Client: The target is the bacterial protein ApaG. Its sequence: MTGRAPRPERPRWAFSLQPEPVPAQGGDMSTTTTEGIRITVKPAYWPERSAPESGHYAFMYTVEIANVGNLPAQLRSRHWVITDAHGRIEEVRGEGVVGKQPRLEPGERFEYTSWAMLRTAFGSMRGSYALVRPNGLQFDAQIGEFALTLPNALH

The starting design is a 65-residue minibinder: QSESLEGLSAAELNALIMSRANAALDIVEGVMSEAMSATDDEEEKEELDDLAYDMRTAIFRAYGN

Backbone model:
């Protein structure tokens, strides 16, 4: 049985208006290759947008999508599965990434940073990107599960 | 309004999107801070906190994820 949700005596989510945060370690890197498409994700805790006393934990993650195969592919859509420490699951689906559907020739890569929020200090993410070959064949490139954790956190 | 996004690199577009998300988050957090300050009711404060979380999550989804 999980403990009771934190009950702060008063809300503590009034955040300072600050420049973009300096990334902090927020979990282990993940690397997975599917059909010649290598997906690498590096998570980081985002303390400036977090309010731990109120149970708001923000994370950034940087994704590298690299074509290490010998055929072109174009990213069409994304699917994320986000799990918190209580086992609650949130799914996110959408077209493209950061407003683009990158086309990757062999040897090319695409990198972007995005973010997620959890009610818990620990969780995980996994998912896939749907890609298409020039001949119209679709496949899903897997995003291997990675943890979202605070720096120096113990489980 | 007249600026074309077609000329931005992926890194430039990602930075612009993050800048827009941060601006939206600043607004939401400011509004929620004001609302929290306007009430002494602990039940209302808890409801506002849940709303703040949901609004921030929606911004994260609209500009990222």
């Amino acid at each position: 049985m999980t403990g009771r949700a934190p009950r702060p005596e008063r809300p503590r989510w009034a955040f300072s208006l600050q420049p973009e945060p300096v990334p902090a370690q927020g979990g282990d890197m993940s690397t997975t290759t599917t059909e010649g498409i290598r997906i690498t994700v590096k998570p980081a805790y985002w303390p400036e947008r977090s309010a731990p006393e109120s149970g708001h934990y923000a994370f950034m993650y940087t994704v590298e999508i690299a074509n290490v195969g010998n055929l072109p592919a174009q990213l069409r859509s994304r699917h994320w599965v986000i799990t918190d420490a209580h086992g609650r699951i949130e799914e996110v689906r959408g077209e493209g990434v950061v407003g683009k559907q990158p086309r990757l020739e062999p040897g090319e890569r695409f990198e972007y940073t995005s973010w997620a929020m959890l009610r818990t200090a620990f969780g995980s993410m996994r998912g896939s990107y749907a890609l298409v070959r020039p001949n119209g064949l679709q496949f899903d490139a897997q995003i291997g599960e990675f943890a979202l954790t605070l720096p120096n956190a113990l489980h | 309004q007249s600026e074309s996004l077609e000329g931005l690199s992926a890194a430039e577009l990602n930075a612009l999107i993050m800048s827009r998300a941060n601006a939206a988050l600043d607004i939401v957090e400011g509004v929620m801070s004001e609302a929290m300050s306007a009430t002494d009711d602990e039940e209302e404060k808890e409801e506002l906190d849940d709303l703040a979380y949901d609004m921030r999550t929606a911004i994260f989804r609209a500009y990222g994820n």

Where does it sit?

Consultant: Its two helices lie against the target's strands around W115 and M117, with target R49, H56 and R119 offering polar contacts. Every structure and every effect on binding here is a computational prediction, not a measurement. Each variant modifies the parent sequence, meaning the best design so far.

Client: What does Y53->Q do in the binder's second helix?

Consultant: Computed binding goes down sharply. The tyrosine rests against target H56, M117, L118 and R119 and hydrogen-bonds to the backbone of M117 and R119. Glutamine leaves the binder without a reliable placement, suggesting that the tyrosine is an anchor.

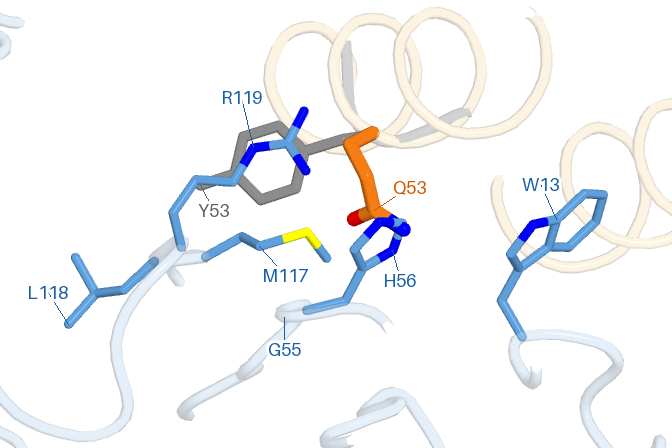
Y53->Q overlaid on the parent's pose, with the old side chain gray, the new one orange and target residues, including H56, M117, L118 and R119, blue. The close-ups each come from a single predicted structure, whose polar contacts are dashed; the text counts only contacts that most of the models share.

Client: And D26->Q, in the first helix?

Consultant: It ranks worse. The aspartate forms a salt bridge with target R49, which neutral glutamine only grazes. Binder N22 also loses its backbone hydrogen bond to R49, so the charge probably helps position that arginine.

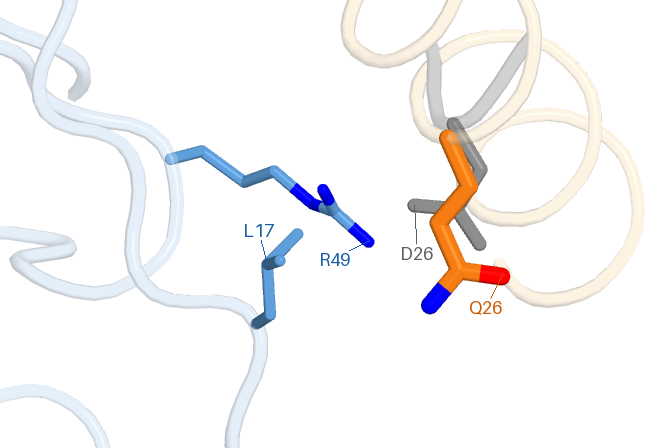
D26->Q beside target R49.

Client: What about K45->E, in the second helix?

Consultant: Predicted affinity is about the same. Neither side chain keeps a lasting contact with the target, which may be why reversing the charge matters so little. The starting design remains the parent.

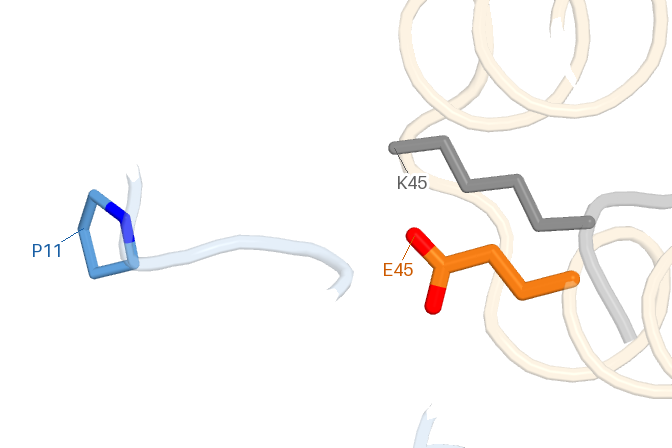
K45->E with target P11.

Client: How does D49->N fare, a turn further along?

Consultant: It is expected to be a stronger binder and becomes the parent sequence. Asparagine gives up the salt bridge to target R119 but keeps hydrogen-bonding to H56, adds backbone-mediated bonds with target S54 and H56, and nestles against both. Binder D54 now pairs with R119, plausibly making up for the lost bridge.

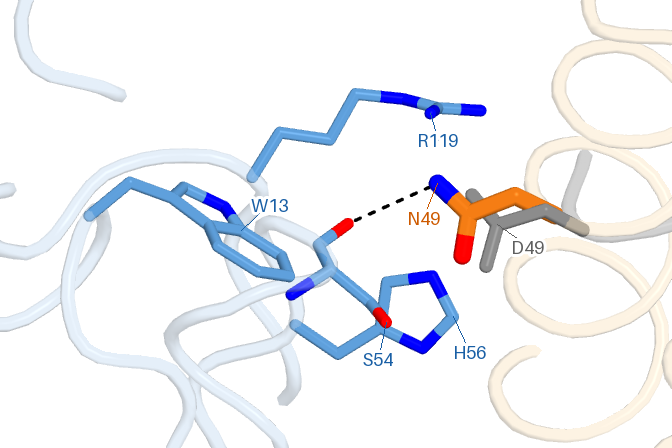
D49->N among target S54, H56 and R119.

Client: What happens with R56->L/F60->H, in the same helix?

Consultant: The pair is predicted to destabilize the complex severely. In the parent, R56 hydrogen-bonds to target H56 and the R49 backbone, while F60 fills a hydrophobic patch of target W46, A58, W115, A116 and M117. The variant has no dependable bound arrangement, and neither swap can be blamed alone.

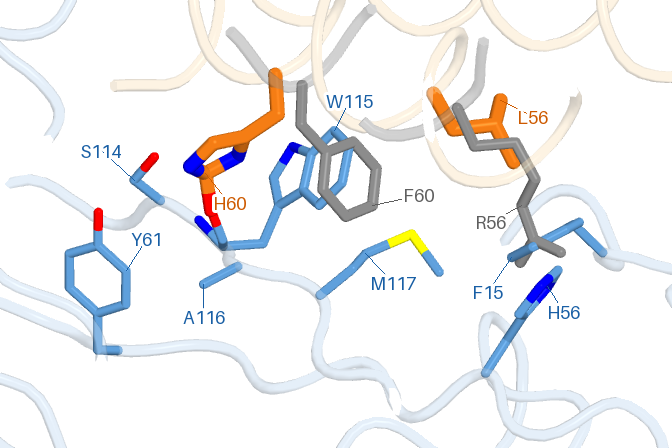
R56->L/F60->H near target H56, W115, A116 and M117.

Client: And A52->L, also in the second helix?

Consultant: Computed binding holds roughly level. Leucine leans on target H56, which alanine hardly reaches, but binder M18 loses contact with target T113. These may offset each other, and the swap is not kept.

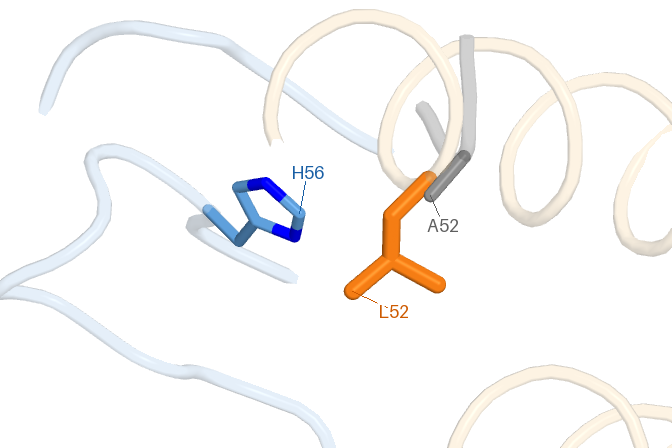
A52->L beside target H56.

Client: What about M18->Y/R61->W, one in each helix?

Consultant: Predicted affinity is lower. Position 18 trades target T113 for W46 and M60 while staying against W115. Tryptophan at 61 retains the contact with target V92 but loses arginine's packing and salt bridge with E90. This variant alone cannot separate the effects.

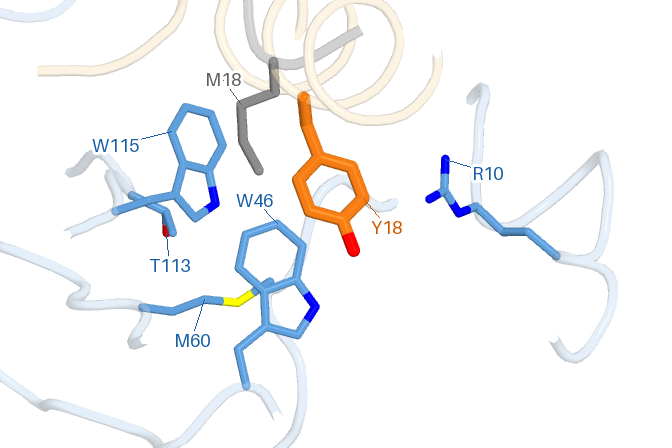
The M18->Y swap of the pair, with target W46, M60, T113 and W115.

Client: What does Y53->K give?

Consultant: It ranks far worse, and no trustworthy placement emerges. Lysine probably cannot replace the ring's broad contact, and it would bring a positive charge close to target R119.

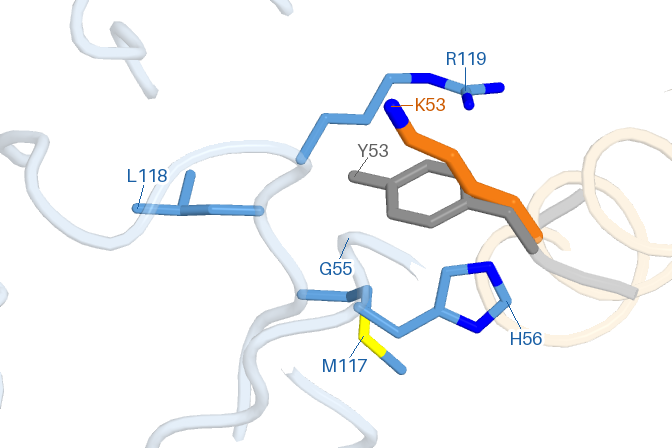
Y53->K overlaid on the parent's pose, near target H56, M117, L118 and R119.

Client: And Y53->I?

Consultant: This is expected to be a much weaker binder. Isoleucine still meets target H56 and R119, but loses the M117 and L118 contacts and the backbone hydrogen bonds. Binder N49 also loses part of its contact with H56. Hydrophobicity alone seems insufficient here, without tyrosine's reach and hydroxyl.

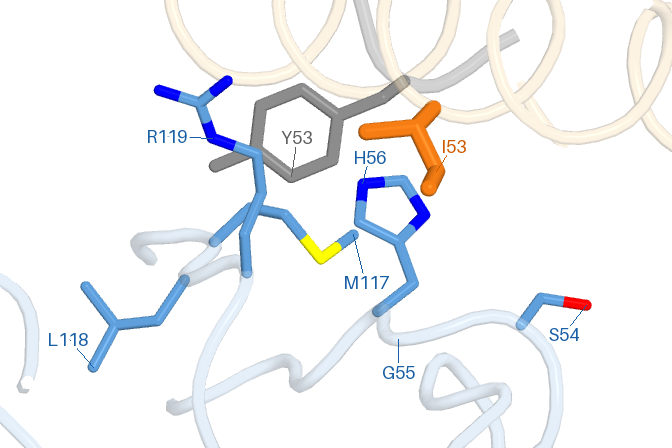
Y53->I among target H56, M117, L118 and R119.

Client: How about A52->T?

Consultant: It ranks about the same, so the parent stays. Threonine gains packing against target H56, but binder N49 and R56 lose theirs. R56 also loses its hydrogen bond there and sits near the like-charged target R49. The new contact appears to come at its neighbors' expense.

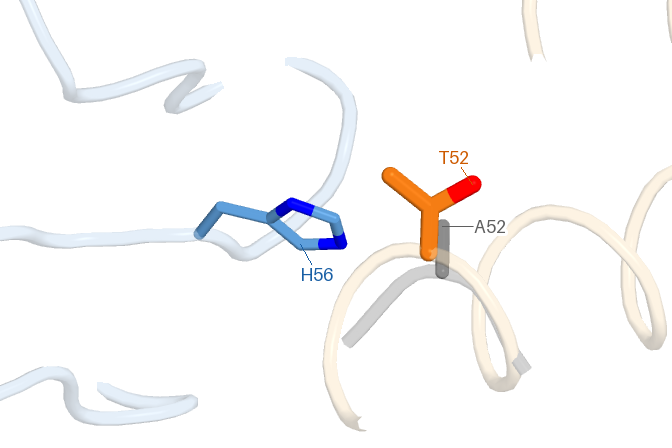
A52->T next to target H56.

Client: What does M18->Y do by itself?

Consultant: Predicted affinity is essentially unchanged, and the swap is not kept. Tyrosine again exchanges target T113 for W46 and M60, while the binder shifts and its F60 loses a backbone hydrogen bond to target W115. The earlier pair's decline therefore points to R61->W, alone or in combination.

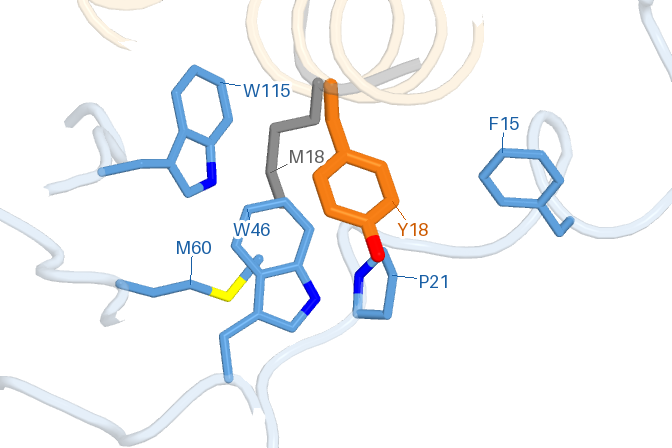
M18->Y near target W46, M60 and W115, with the parent overlaid on the variant's pose.

Client: And S37->A/R56->K?

Consultant: Computed binding goes up, and both swaps enter the parent sequence. Position 37, in the first helix, has no persistent target contact either way. Lysine keeps arginine's contacts with target H56 and M117 but drops the hydrogen bond to the R49 backbone. Alanine generally favors helices, but the contacts do not explain the gain, and neither swap can claim it alone.

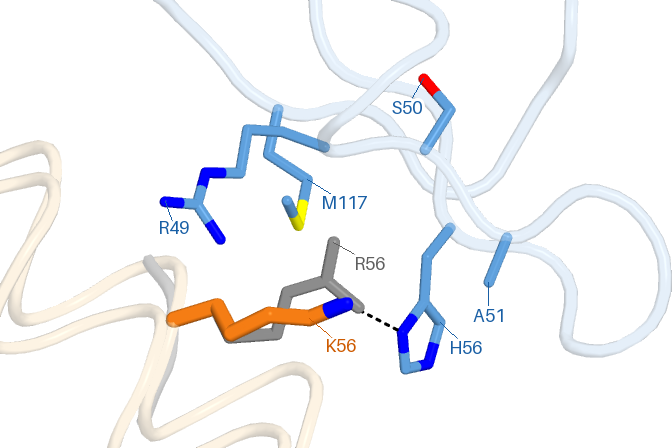
The R56->K swap of the pair, with target R49, H56 and M117.

Client: What comes of N14->L, in the first helix?

Consultant: It is predicted to destabilize the complex. Asparagine lies against target Y112 and hydrogen-bonds to the T113 backbone. Leucine's side chain cannot make that bond and merely brushes target V98, which likely accounts for the loss.

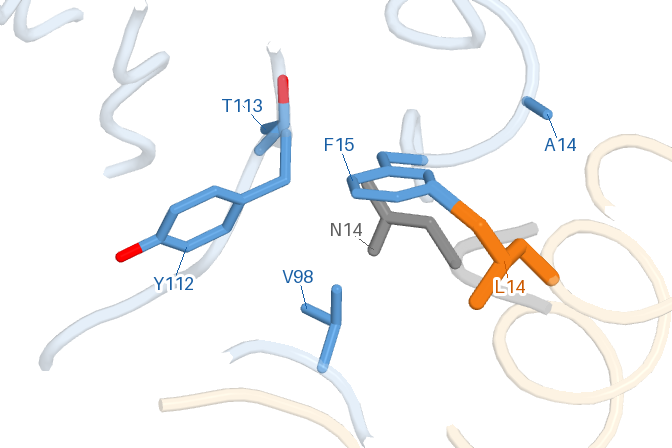
N14->L near target V98, Y112 and T113.

Client: And D54->E, in the second helix?

Consultant: Computed binding stays about where it is. Either acid forms the salt bridge with target R119, so length seems to matter little. The parent keeps aspartate.

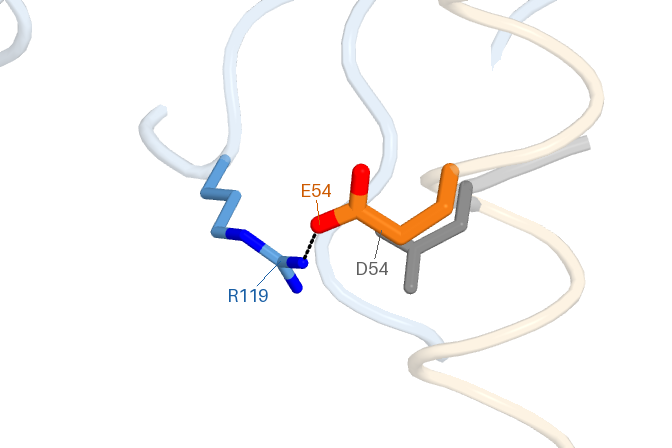
D54->E beside target R119.

Client: How does F60->V fare?

Consultant: It ranks about level with the parent and is not carried forward. Valine loses target W46 and A58 but still touches W115, A116 and M117, and binder Y53 gains a hydrogen bond to the target's L118 backbone. The aromatic ring appears dispensable.

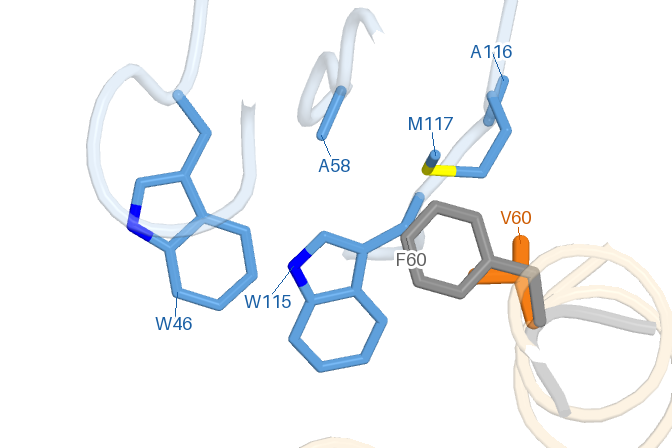
F60->V among target W46, A58, W115, A116 and M117.

Client: What about A21->M, in the first helix?

Consultant: Predicted affinity is higher, making this the parent sequence. Alanine reaches only target W115, whereas methionine spans W115 and W46, and binder M18 now meets W46 too. The longer, flexible side chain probably fills spare room beside the tryptophans.

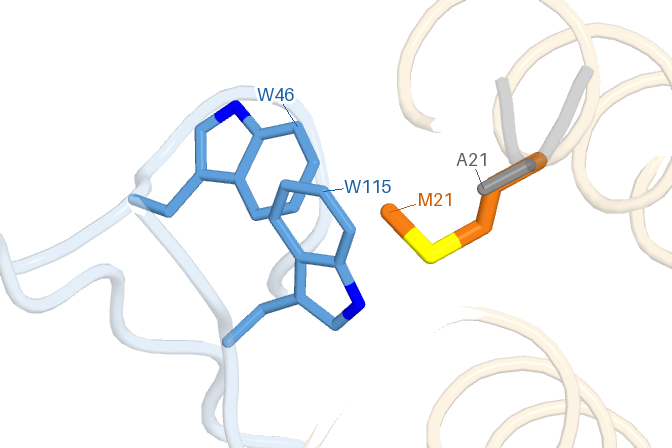
A21->M with target W46 and W115.

Client: And L13->Y/L25->E, along that same helix?

Consultant: Computed binding goes down steeply. Tyrosine loses leucine's contact with target K100. Glutamate stays against target R49 and adds a salt bridge, but binder D26 loses its own bridge to R49, and N22 its backbone hydrogen bond. The binder shifts, and its I17 leaves target V98. Either swap, or both, could be responsible.

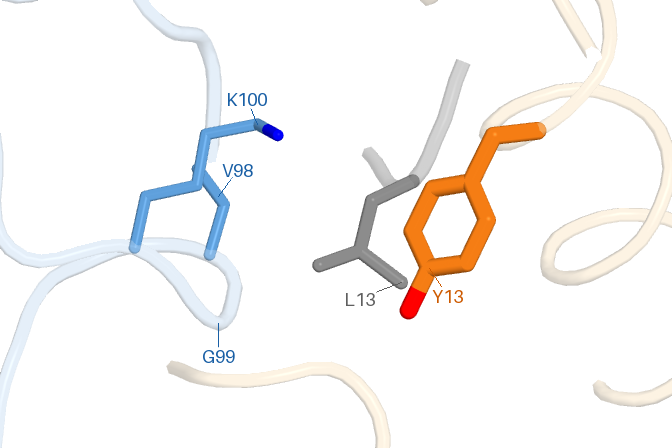
The L13->Y swap of the pair, near target V98, G99 and K100.

Client: What does F60->M do?

Consultant: It is predicted to stabilize the complex and is kept. Like valine, methionine gives up target W46 and A58 while retaining W115, A116 and M117, but its backbone also hydrogen-bonds to W115. Binder N65 settles against W115 too. Binder R61 exchanges its salt bridge with target E90 for a hydrogen bond to the R93 backbone, though it approaches the positive R78. The benefit may come from this refitting of the binder's C-terminal end.

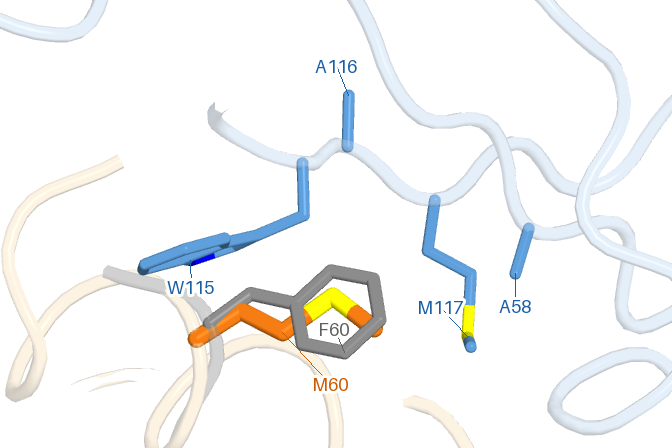
F60->M near target A58, W115, A116 and M117, with the parent overlaid on the variant's pose.

Client: Which design is best overall?

Consultant: The one carrying A21->M/S37->A/D49->N/R56->K/F60->M, which ranks far better than the start: QSESLEGLSAAELNALIMSRMNAALDIVEGVMSEAMAATDDEEEKEELNDLAYDMKTAIMRAYGN

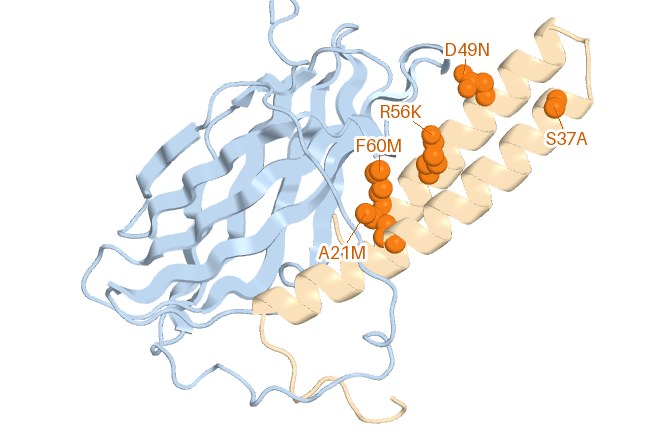
The final complex, with the target pale blue, the binder pale orange and side chains that differ from the start as orange spheres.

Client: So what does this target want from a binder?

Consultant: The predictions favor tyrosine at binder position 53, lying against target H56 and M117 through R119 and hydrogen-bonding to the backbone there. Around target W115 they favor flexible hydrophobic side chains, with methionine at binder positions 21 and 60. Asparagine suits positions 14 and 49, where it can bond to the target's backbone. Target R49 and R119 pair with acids, with the clearest evidence for binder D26. Lysine fits at 56, though its support comes only alongside alanine at 37.

Binder positions 18, 45, 52 and 54 tolerate the single swaps tried, without gain. The predictions argue against replacing binder Y53, neutralizing D26 or putting leucine at 14, and against the pairs R56->L/F60->H, M18->Y/R61->W and L13->Y/L25->E. A new contact is best judged together with what its neighbors gain or lose.